Client: My target is the head-tail adaptor protein from Martelella: MQALDPGAFSVRLELLSPVSVSDGQGGAEISYSLVERLWARLEPVSIGFDEEANGSVVRVTHEIWMRARSDLAPGMRLRMGSRNFAINGWRDPDETGRYTVCRTEEVGL

The starting nanobody is: QLQLVESGGGLVQAGGSMRLSCAASRNVAIMLMGWHRQAPGKQRELVAKIYYEFTSYADSVKGRFTISRDNTKNTVYLQMNSLKVEDTAVYYCAAADISRNKVYWGQGTQVTVSS

This is the structural model for those sequences.
């Protein structure tokens, strides 16, 4: 397994938590606050130009590997510089409690 | 709006090489860029794509074609080596803007490989 190889977890990411902020008109906008910086590995899963069933004409998805953590919650994102990855789910990939793998979709903002 | 202009196509003998260029009207560094082709009587197919450091190729062109980009010139390239008659097609550049959920296409450049 490559999980103990320091070169495999070489990408520096920011874990972000959503914060709802009133827009002053009865609605709300989402902003993000930093939870923690972490080391990760990005594995591209799907990169497509064609229209998707959900109406998307382009989707870029990654599995993002990190050390195990228990503080992930719906609506969180990972950020690398200007790149943002919406976390759509996570799992323990080998059920050993050592790693968390996030299923992510790259988004703008 | 984003405009893409392909160039570099033409006539080449089998076994030869050719480089296509795709000039973008603005910065495309954060976009998924790709080359597609459409041969007569066939559907358009993805040939190569590049997203940051990640590149990917159709099986039919692996080892012969290389996609690259120069972000200082807003240009994406397709180096085509060991060309075959089967590579004859109109080649299109594509750029995908994830934040706007939109794909932009060039008008295409003809590549003809003669035996």
């Amino acid at each position: 397994m490559q999980a103990l190889d320091p070169g495999a977890f070489s990408v520096r990411l920011e874990l972000l938590s959503p914060v709802s902020v009133s827009d002053g008109q009865g609605g709300a906008e989402i902003s993000y606050s930093l939870v923690e910086r972490l080391w990760a590995r990005l594995e591209p899963v799907s990169i497509g130009f064609d229209e998707e069933a959900n109406g998307s004409v382009v989707r870029v998805t990654h599995e993002i590997w990190m050390r195990a953590r228990s503080d992930l919650a719906p609506g969180m994102r990972l950020r690398m510089g200007s790149r943002n990855f919406a976390i759509n789910g996570w799992r323990d990939p080998d059920e050993t409690g050592r790693y968390t793998v996030c299923r992510t979709e790259e988004v703008g903002l | 709006q984003l405009q893409l202009v392909e160039s570099g196509g033409g006539l080449v003998q089998a076994g030869g090489s050719m480089r296509l260029s795709c000039a973008a009207s603005r910065n495309v560094a954060i976009m998924l860029m790709g080359w597609h082709r459409q041969a007569p009587g066939k559907q358009r197919e993805l040939v190569a794509k590049i997203y940051y450091e990640f590149t990917s190729y159709a099986d039919s062109v692996k080892g012969r074609f290389t996609i690259s980009r120069d972000n200082t010139k807003n240009t994406v390239y397709l180096q085509m080596n060991s060309l075959k008659v089967e590579d004859t097609a109109v080649y299109y550049c594509a750029a995908a803007d994830i934040s706007r959920n939109k794909v932009y296409w060039g008008q295409g450049t003809q590549v003809t490989v003669s035996s």

How does it sit on the target?

Consultant: The prediction finds no reliable placement for it. Every structure, contact and outcome here is computed, and none comes from a measurement. Residues are numbered sequentially along each chain, without an antibody numbering scheme.

Client: What happens with L32F in the binder's CDR1, plus I98L and N101D in CDR3?

Consultant: That design comes out behind the start in the prediction. Neither has a dependable pose, so contacts cannot explain the difference.

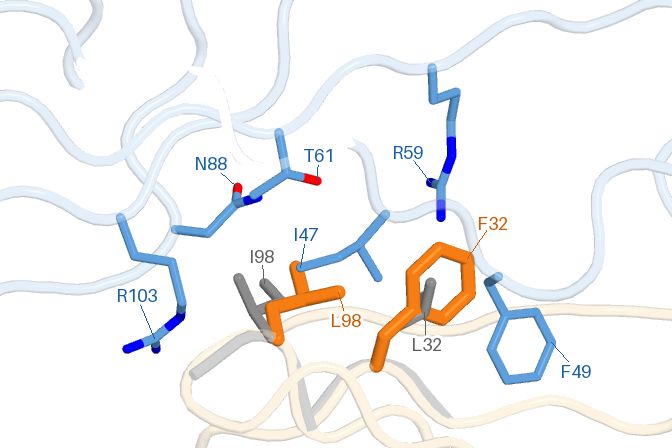
I98L and L32F, with the old binder laid onto the new pose, show old side chains in gray, new ones in orange and target residues, including Ile47, Phe49 and Arg59, in blue. Only one of the repeated predictions is pictured each time, with dashes for its possible hydrogen bonds; the discussion ignores those that don't recur across predictions.

Client: And I98A, S99Q and N101D?

Consultant: This also falls behind, leaving the start as the current lead. CDR3 gives up hydrophobic bulk at position 98 and gains a negative charge, but there is still no settled interface to interpret.

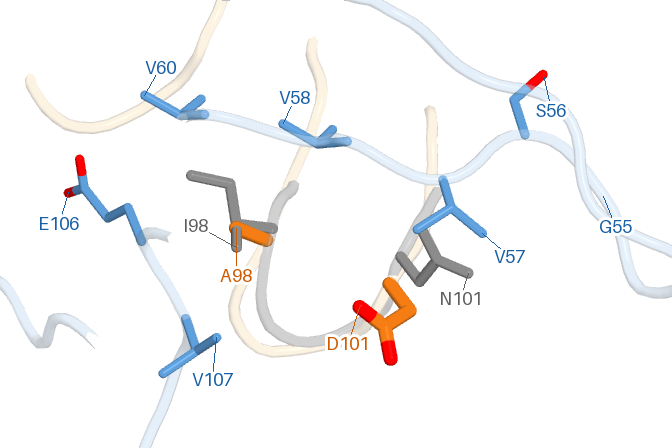
I98A and N101D are shown with target Gly55 through Val58, Val60 and Glu106.

Client: What about V103L alone?

Consultant: It comes out far ahead in the prediction and becomes the current lead. The binder now has a defined pose, with Leu103 in CDR3 resting against Phe49 and Val57 on the target's strands. Leucine reaches farther than valine, which plausibly lets it cover these hydrophobic side chains.

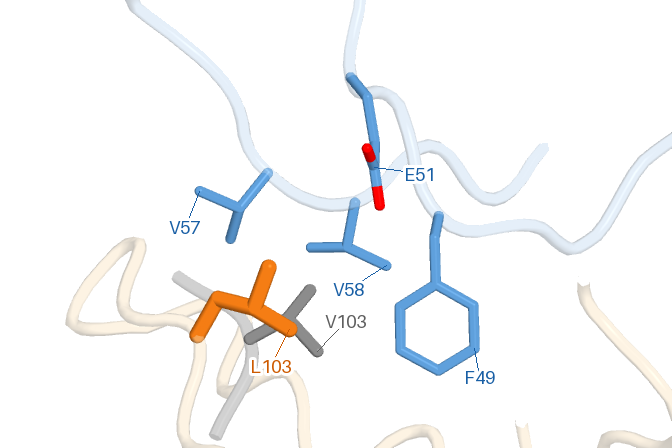
V103L appears beside target Phe49, Glu51, Val57 and Val58.

Client: Keeping Leu103, what do Y52F, I98L and N101F do?

Consultant: They put the design far behind, with no reliable pose. In the current lead, binder Tyr52 leans on target Arg83, and Ile98 nestles among target Val58, Val60, Glu106 and Val107. Binder Asn101 hydrogen-bonds to the target backbone at Gly55 and Val57. A phenylalanine side chain cannot make such bonds, though any of the edits could be responsible.

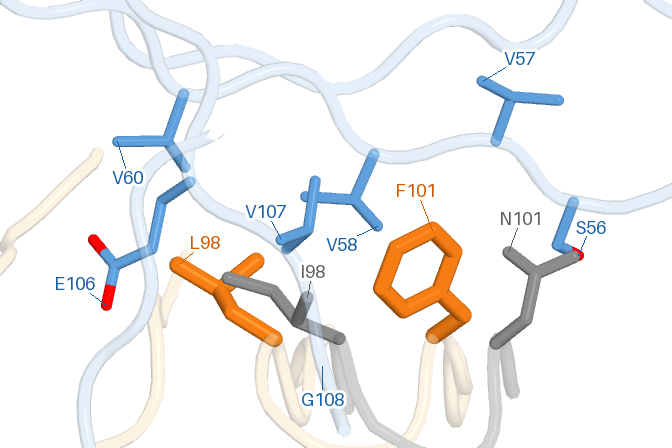
I98L and N101F are drawn with target Ser56, Val58, Val60 and Glu106.

Client: How about F54E, I98V and N101K?

Consultant: The prediction places that behind the current lead. Binder Glu54 keeps the phenylalanine's contact with target Ile47 and adds Pro44. Lys101 trades the asparagine's backbone bonds for one to target Val58 and a salt bridge with Glu105. However, the shorter Val98 loses target Val107, and Leu103 loses target Val57. With contacts shifting both ways, no single cause stands out.

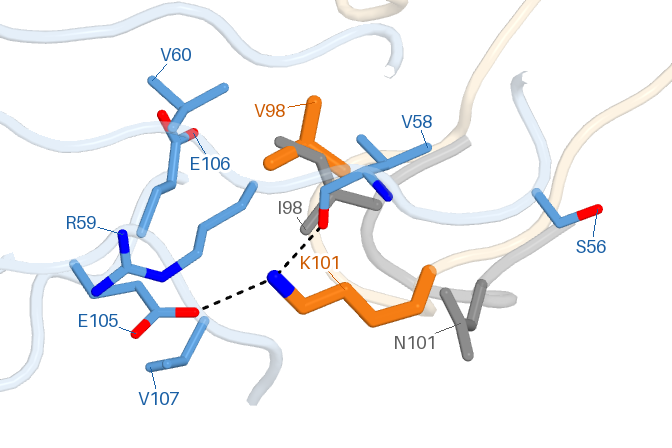
I98V and N101K appear with target Val58, Val60, Glu105 and Val107.

Client: What does K49Y do in CDR2?

Consultant: It comes out behind. Binder Lys49 lies against target Ile47 and hydrogen-bonds to its backbone, whereas tyrosine keeps the contact without the bond. Binder Phe54 also loses touch with Ile47. Those losses may outweigh the new contacts made by binder Leu32 and Leu103.

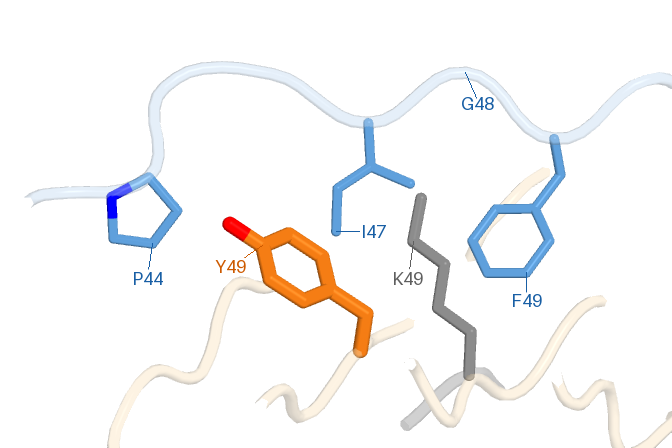
K49Y is shown near target Pro44, Ile47, Gly48 and Phe49.

Client: Suppose the edits are Y51F, Y52R and A95V?

Consultant: That design lands far behind, and its placement becomes uncertain. Binder Tyr51 had touched target Ile47 and Val60 while hydrogen-bonding to Glu106, and phenylalanine lacks the hydroxyl for that bond. Arg52 would bring a positive charge near target Arg83, and Val95 enlarges a binder residue that only grazed target Phe49. Each could contribute.

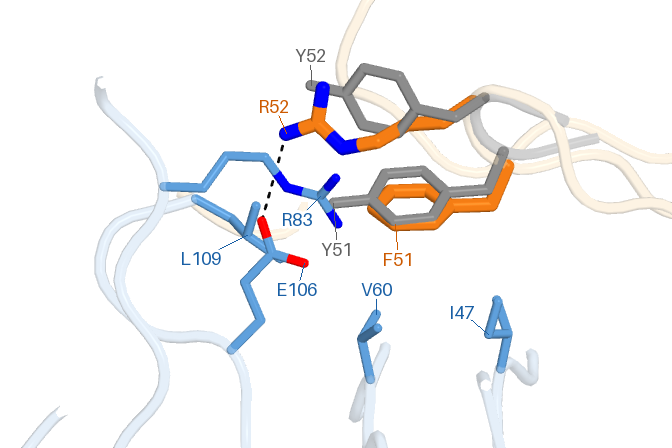
Y51F and Y52R are pictured with target Ile47, Val60, Arg83 and Glu106.

Client: And Y51H by itself?

Consultant: Far behind in the prediction, with no dependable pose. This isolates binder position 51. Histidine is aromatic and can hydrogen-bond, but it is shorter than tyrosine, so it probably cannot both cover target Ile47 and Val60 and reach Glu106.

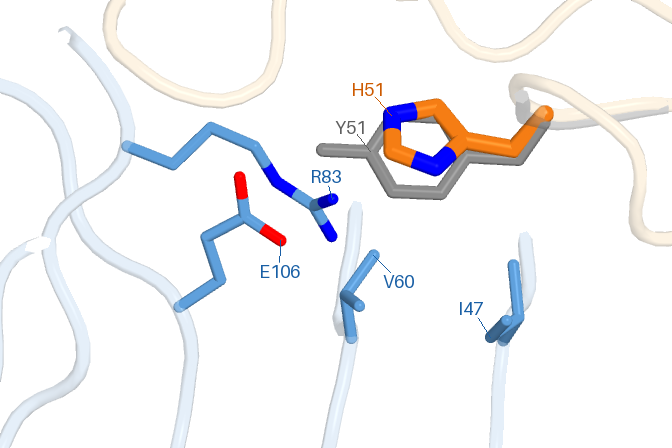
Y51H, laid onto the earlier design's pose, is shown with target Ile47, Val60, Arg83 and Glu106.

Client: What of G34H, K49L and Y51Q?

Consultant: Together they fall far behind, leaving the pose unresolved. Gln51 removes the binder's ring beside target Val60, and Leu49 has no amine to offer the backbone of target Ile47. His34 adds bulk where glycine just brushed target Phe49. The tyrosine's loss might suffice, judging by Y51H.

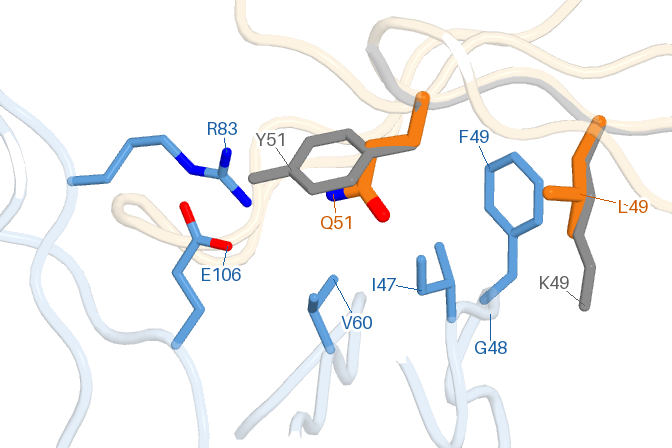
Y51Q and K49L, overlaid on the earlier design's pose, appear with target Ile47, Phe49, Val60 and Glu106.

Client: How do F54S, I98A and N101D fare?

Consultant: They come out far behind, without a trustworthy placement. Serine and alanine shrink the hydrophobic side chains that met target Ile47 and the patch around Val58 and Val60. Aspartate also lacks asparagine's side-chain hydrogen-bond donor. The design may be losing several supports at once.

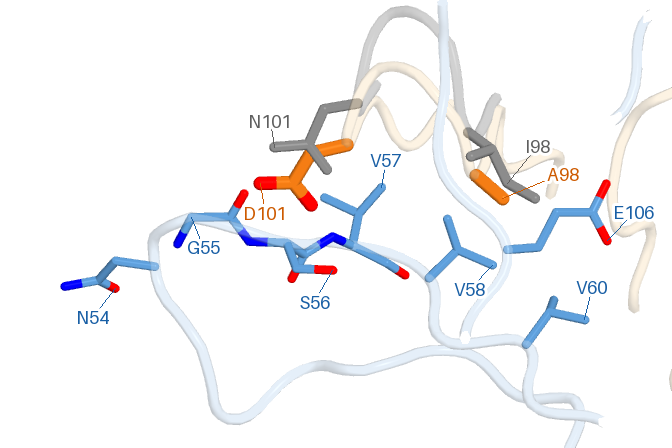
I98A and N101D, placed on the earlier design's pose, are drawn with target Gly55, Val57, Val58 and Val60.

Client: And F54E and I98V with L103V?

Consultant: The prediction puts it far behind, and no clear pose survives. The first two edits retained a pose when combined with N101K, so suspicion falls on removing the leucine that met target Phe49 and Val57. That agrees with V103L, although this comparison doesn't isolate it.

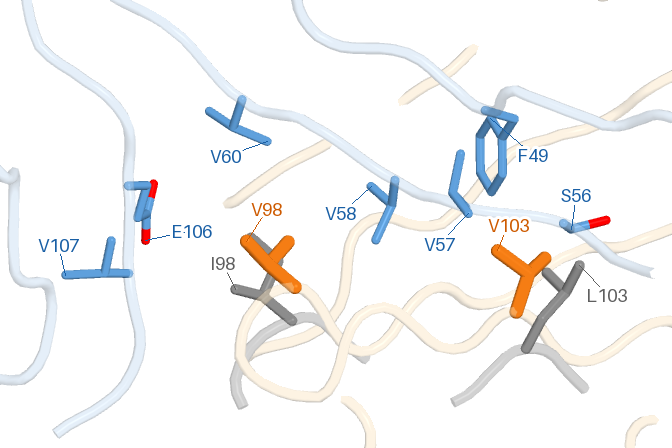
I98V and L103V are shown with target Phe49, Val57, Val58 and Val60.

Client: What does A95V do alone?

Consultant: It drops the design far behind. Binder Ala95 only skims target Phe49, and valine makes no consistent target contact, so contacts explain little. The branched side chain might disturb the base of CDR3.

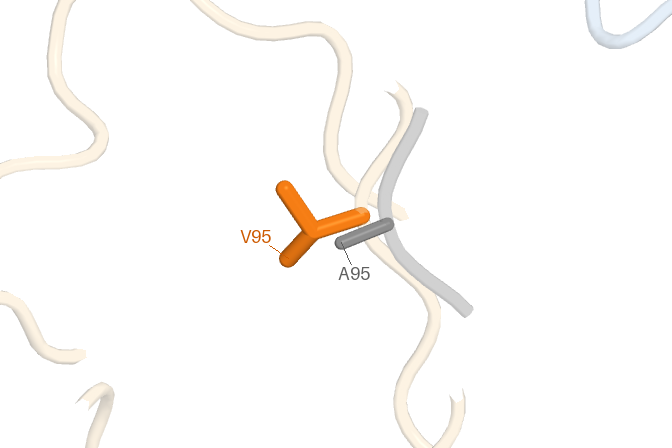
A95V is shown with no target residue close enough to draw.

Client: What about T55I, A96G and R100L?

Consultant: This design comes out ahead, and all three edits join the current lead. Binder positions 55 and 100 have no lasting target contact before or after. Ala96 had rested against target Phe49 and Val58, which glycine only brushes. The contacts don't account for the gain; a change in CDR3's flexibility or charge is one possibility.

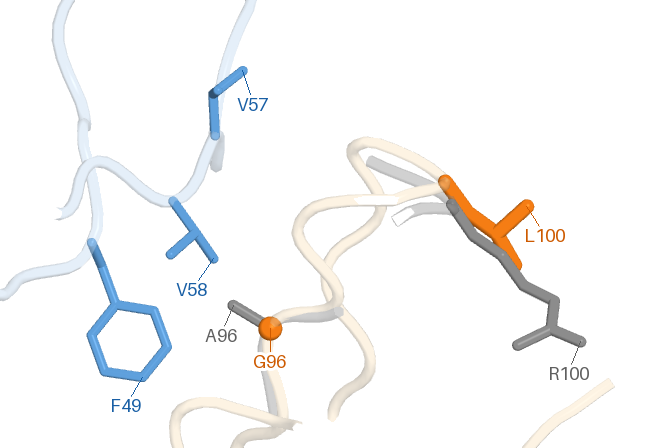
A96G and R100L appear with target Phe49, Val57 and Val58.

Client: From there, what happens with L32I, Y51R and L103F?

Consultant: The result is far behind, with no settled pose. Binder Leu32 had touched target Gly48, Phe49 and Val58, and Leu103 also met Phe49, so two neighbors of that ring change shape together. Arginine could in principle pair with target Glu106, but it replaces the tyrosine already bonded there. The effects cannot be separated.

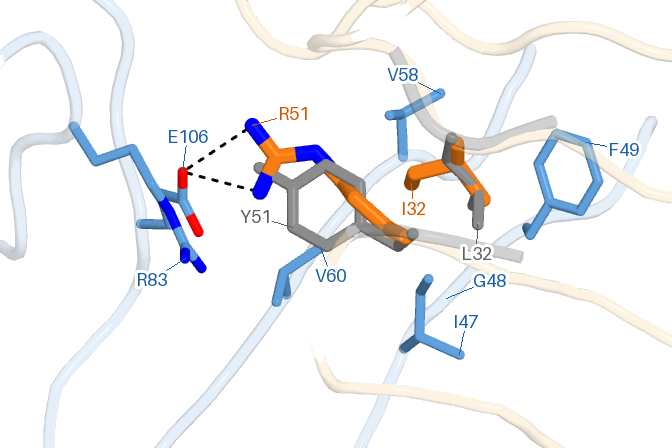
L32I and Y51R are drawn with target Ile47, Phe49, Val58 and Glu106.

Client: And K49Y, F54E and N101K together?

Consultant: They come out ahead in the prediction and are all carried forward. Binder Tyr49 exchanges lysine's backbone bond to target Ile47 for contact with Ile47 and Phe49. Where Phe54 touched target Pro44 and Ile47, Glu54 keeps Pro44, hydrogen-bonds to His62 and forms a salt bridge with Arg83. Binder Asn101 by now only grazed target Val57 and Val58, while Lys101 pairs with target Glu105.

The framework joins in too: binder His36 bonds to the backbone of target Phe49, and binder Arg44 pairs with target Asp50, although binder Leu32 and Tyr51 shed some contacts. All three edits appeared earlier in designs that fell behind, so their value seems to depend on their company, perhaps each other, the retained Ile98 or the altered CDR3.

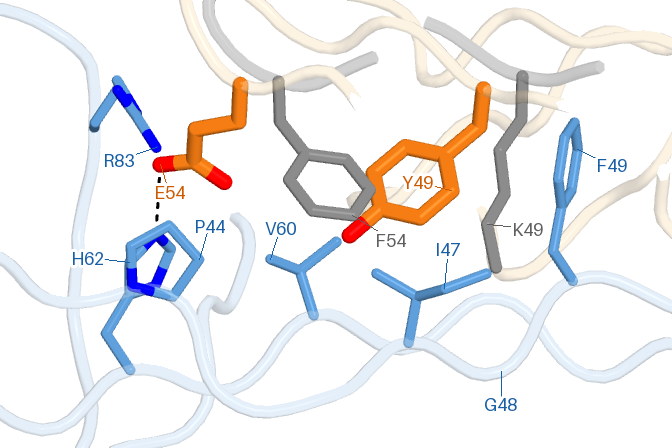
F54E and K49Y are shown with target Pro44, Ile47, Phe49, His62 and Arg83.

Client: What does V28I do in CDR1?

Consultant: It comes out about level, so the current lead stays. Neither side chain holds a contact with the target. Binder Ile98 picks up target Val58, without an evident benefit.

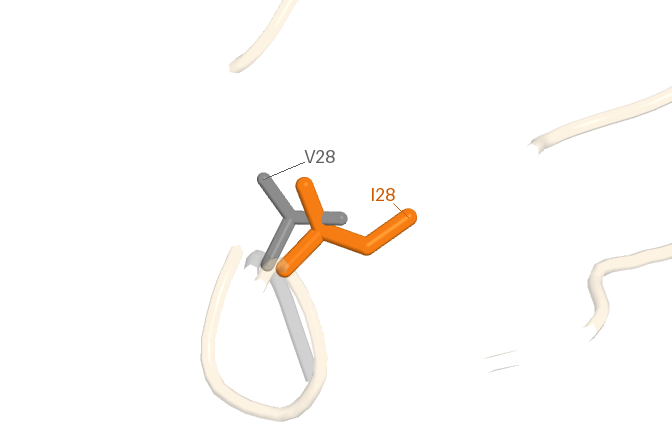
V28I is pictured with no target residue near enough to include.

Client: How about Y52H, S99K and L103I?

Consultant: The prediction is essentially unchanged, and these edits aren't kept. Binder His52 meets target Arg83 as tyrosine did, and Lys99 makes fuller contact with target Gly108 than serine. Ile103 retains target Phe49, Asp50, Ser56 and Val58 but loses Glu51. The edits may be individually neutral or may offset one another.

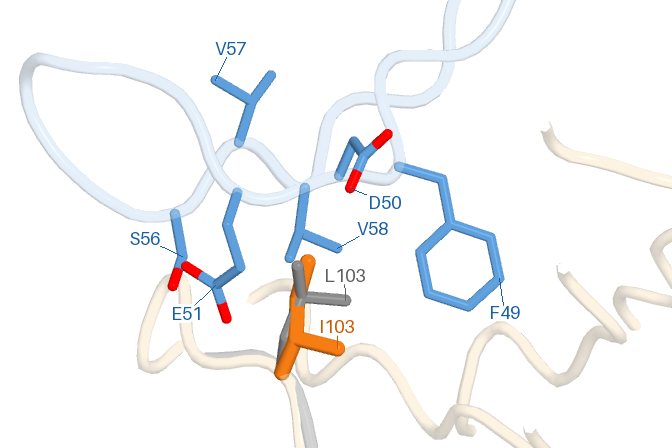
L103I appears among target Phe49, Asp50, Glu51, Ser56 and Val58.

Client: And G96L?

Consultant: That comes out far behind, with no reliable placement. Binder Gly96 lies just within reach of target Phe49 and Val58. Both alanine and glycine allowed a pose, which suggests that leucine is too large for the space.

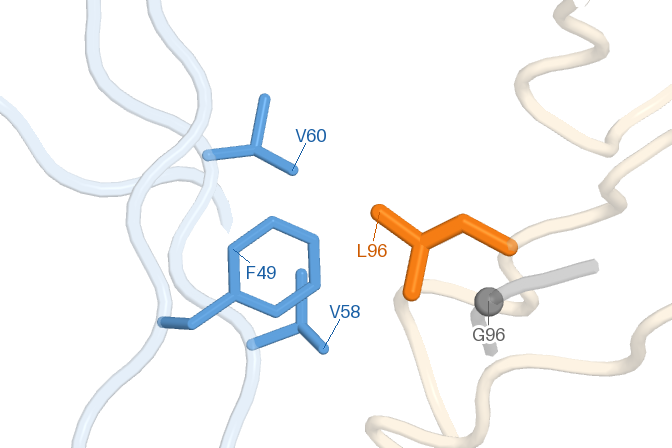
G96L is shown beside target Phe49, Val58 and Val60.

Client: Which design is best overall?

Consultant: The one combining V103L, then T55I, A96G and R100L, then K49Y, F54E and N101K. It comes out far ahead of the start, with a confidently predicted interface. Its sequence is: QLQLVESGGGLVQAGGSMRLSCAASRNVAIMLMGWHRQAPGKQRELVAYIYYEEISYADSVKGRFTISRDNTKNTVYLQMNSLKVEDTAVYYCAAGDISLKKLYWGQGTQVTVSS

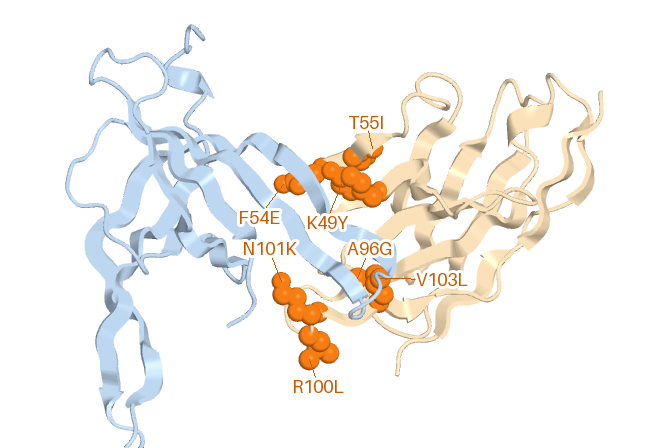
The whole final complex shows the target in pale blue, the binder in pale orange and side chains that differ from the start as orange spheres.

Client: So what does this target want from a binder?

Consultant: The predictions favor hydrophobic cover over the target's strands, especially Phe49, which is surrounded by binder Leu32, His36, Leu46, Tyr49, Ala94 and Leu103. Leucine at 103 has the clearest support, though isoleucine is tolerated in one combination. Binder Ile98 covers target Val60 and Val107, and Tyr51 offers a ring to Val60 and a hydroxyl to target Glu106. Every design replacing either residue falls behind, but only position 51 is edited alone.

Around that center, the predictions favor complementary charges: binder Glu54 with target Arg83, binder Lys101 with target Glu105, and binder Arg44 with target Asp50. Framework His36 and Trp105 add hydrogen bonds to the target's Phe49 backbone and Glu51, respectively, while a ring at binder position 52 rests on Arg83. Binder Tyr49, Glu54 and Lys101 are supported only as a set, in the later background.

The predictions disfavor replacing binder Tyr51, shortening Leu103 to valine, or adding bulk as A95V and G96L do. Positions 95 and 96 make little contact with the target, yet the favored designs keep them small.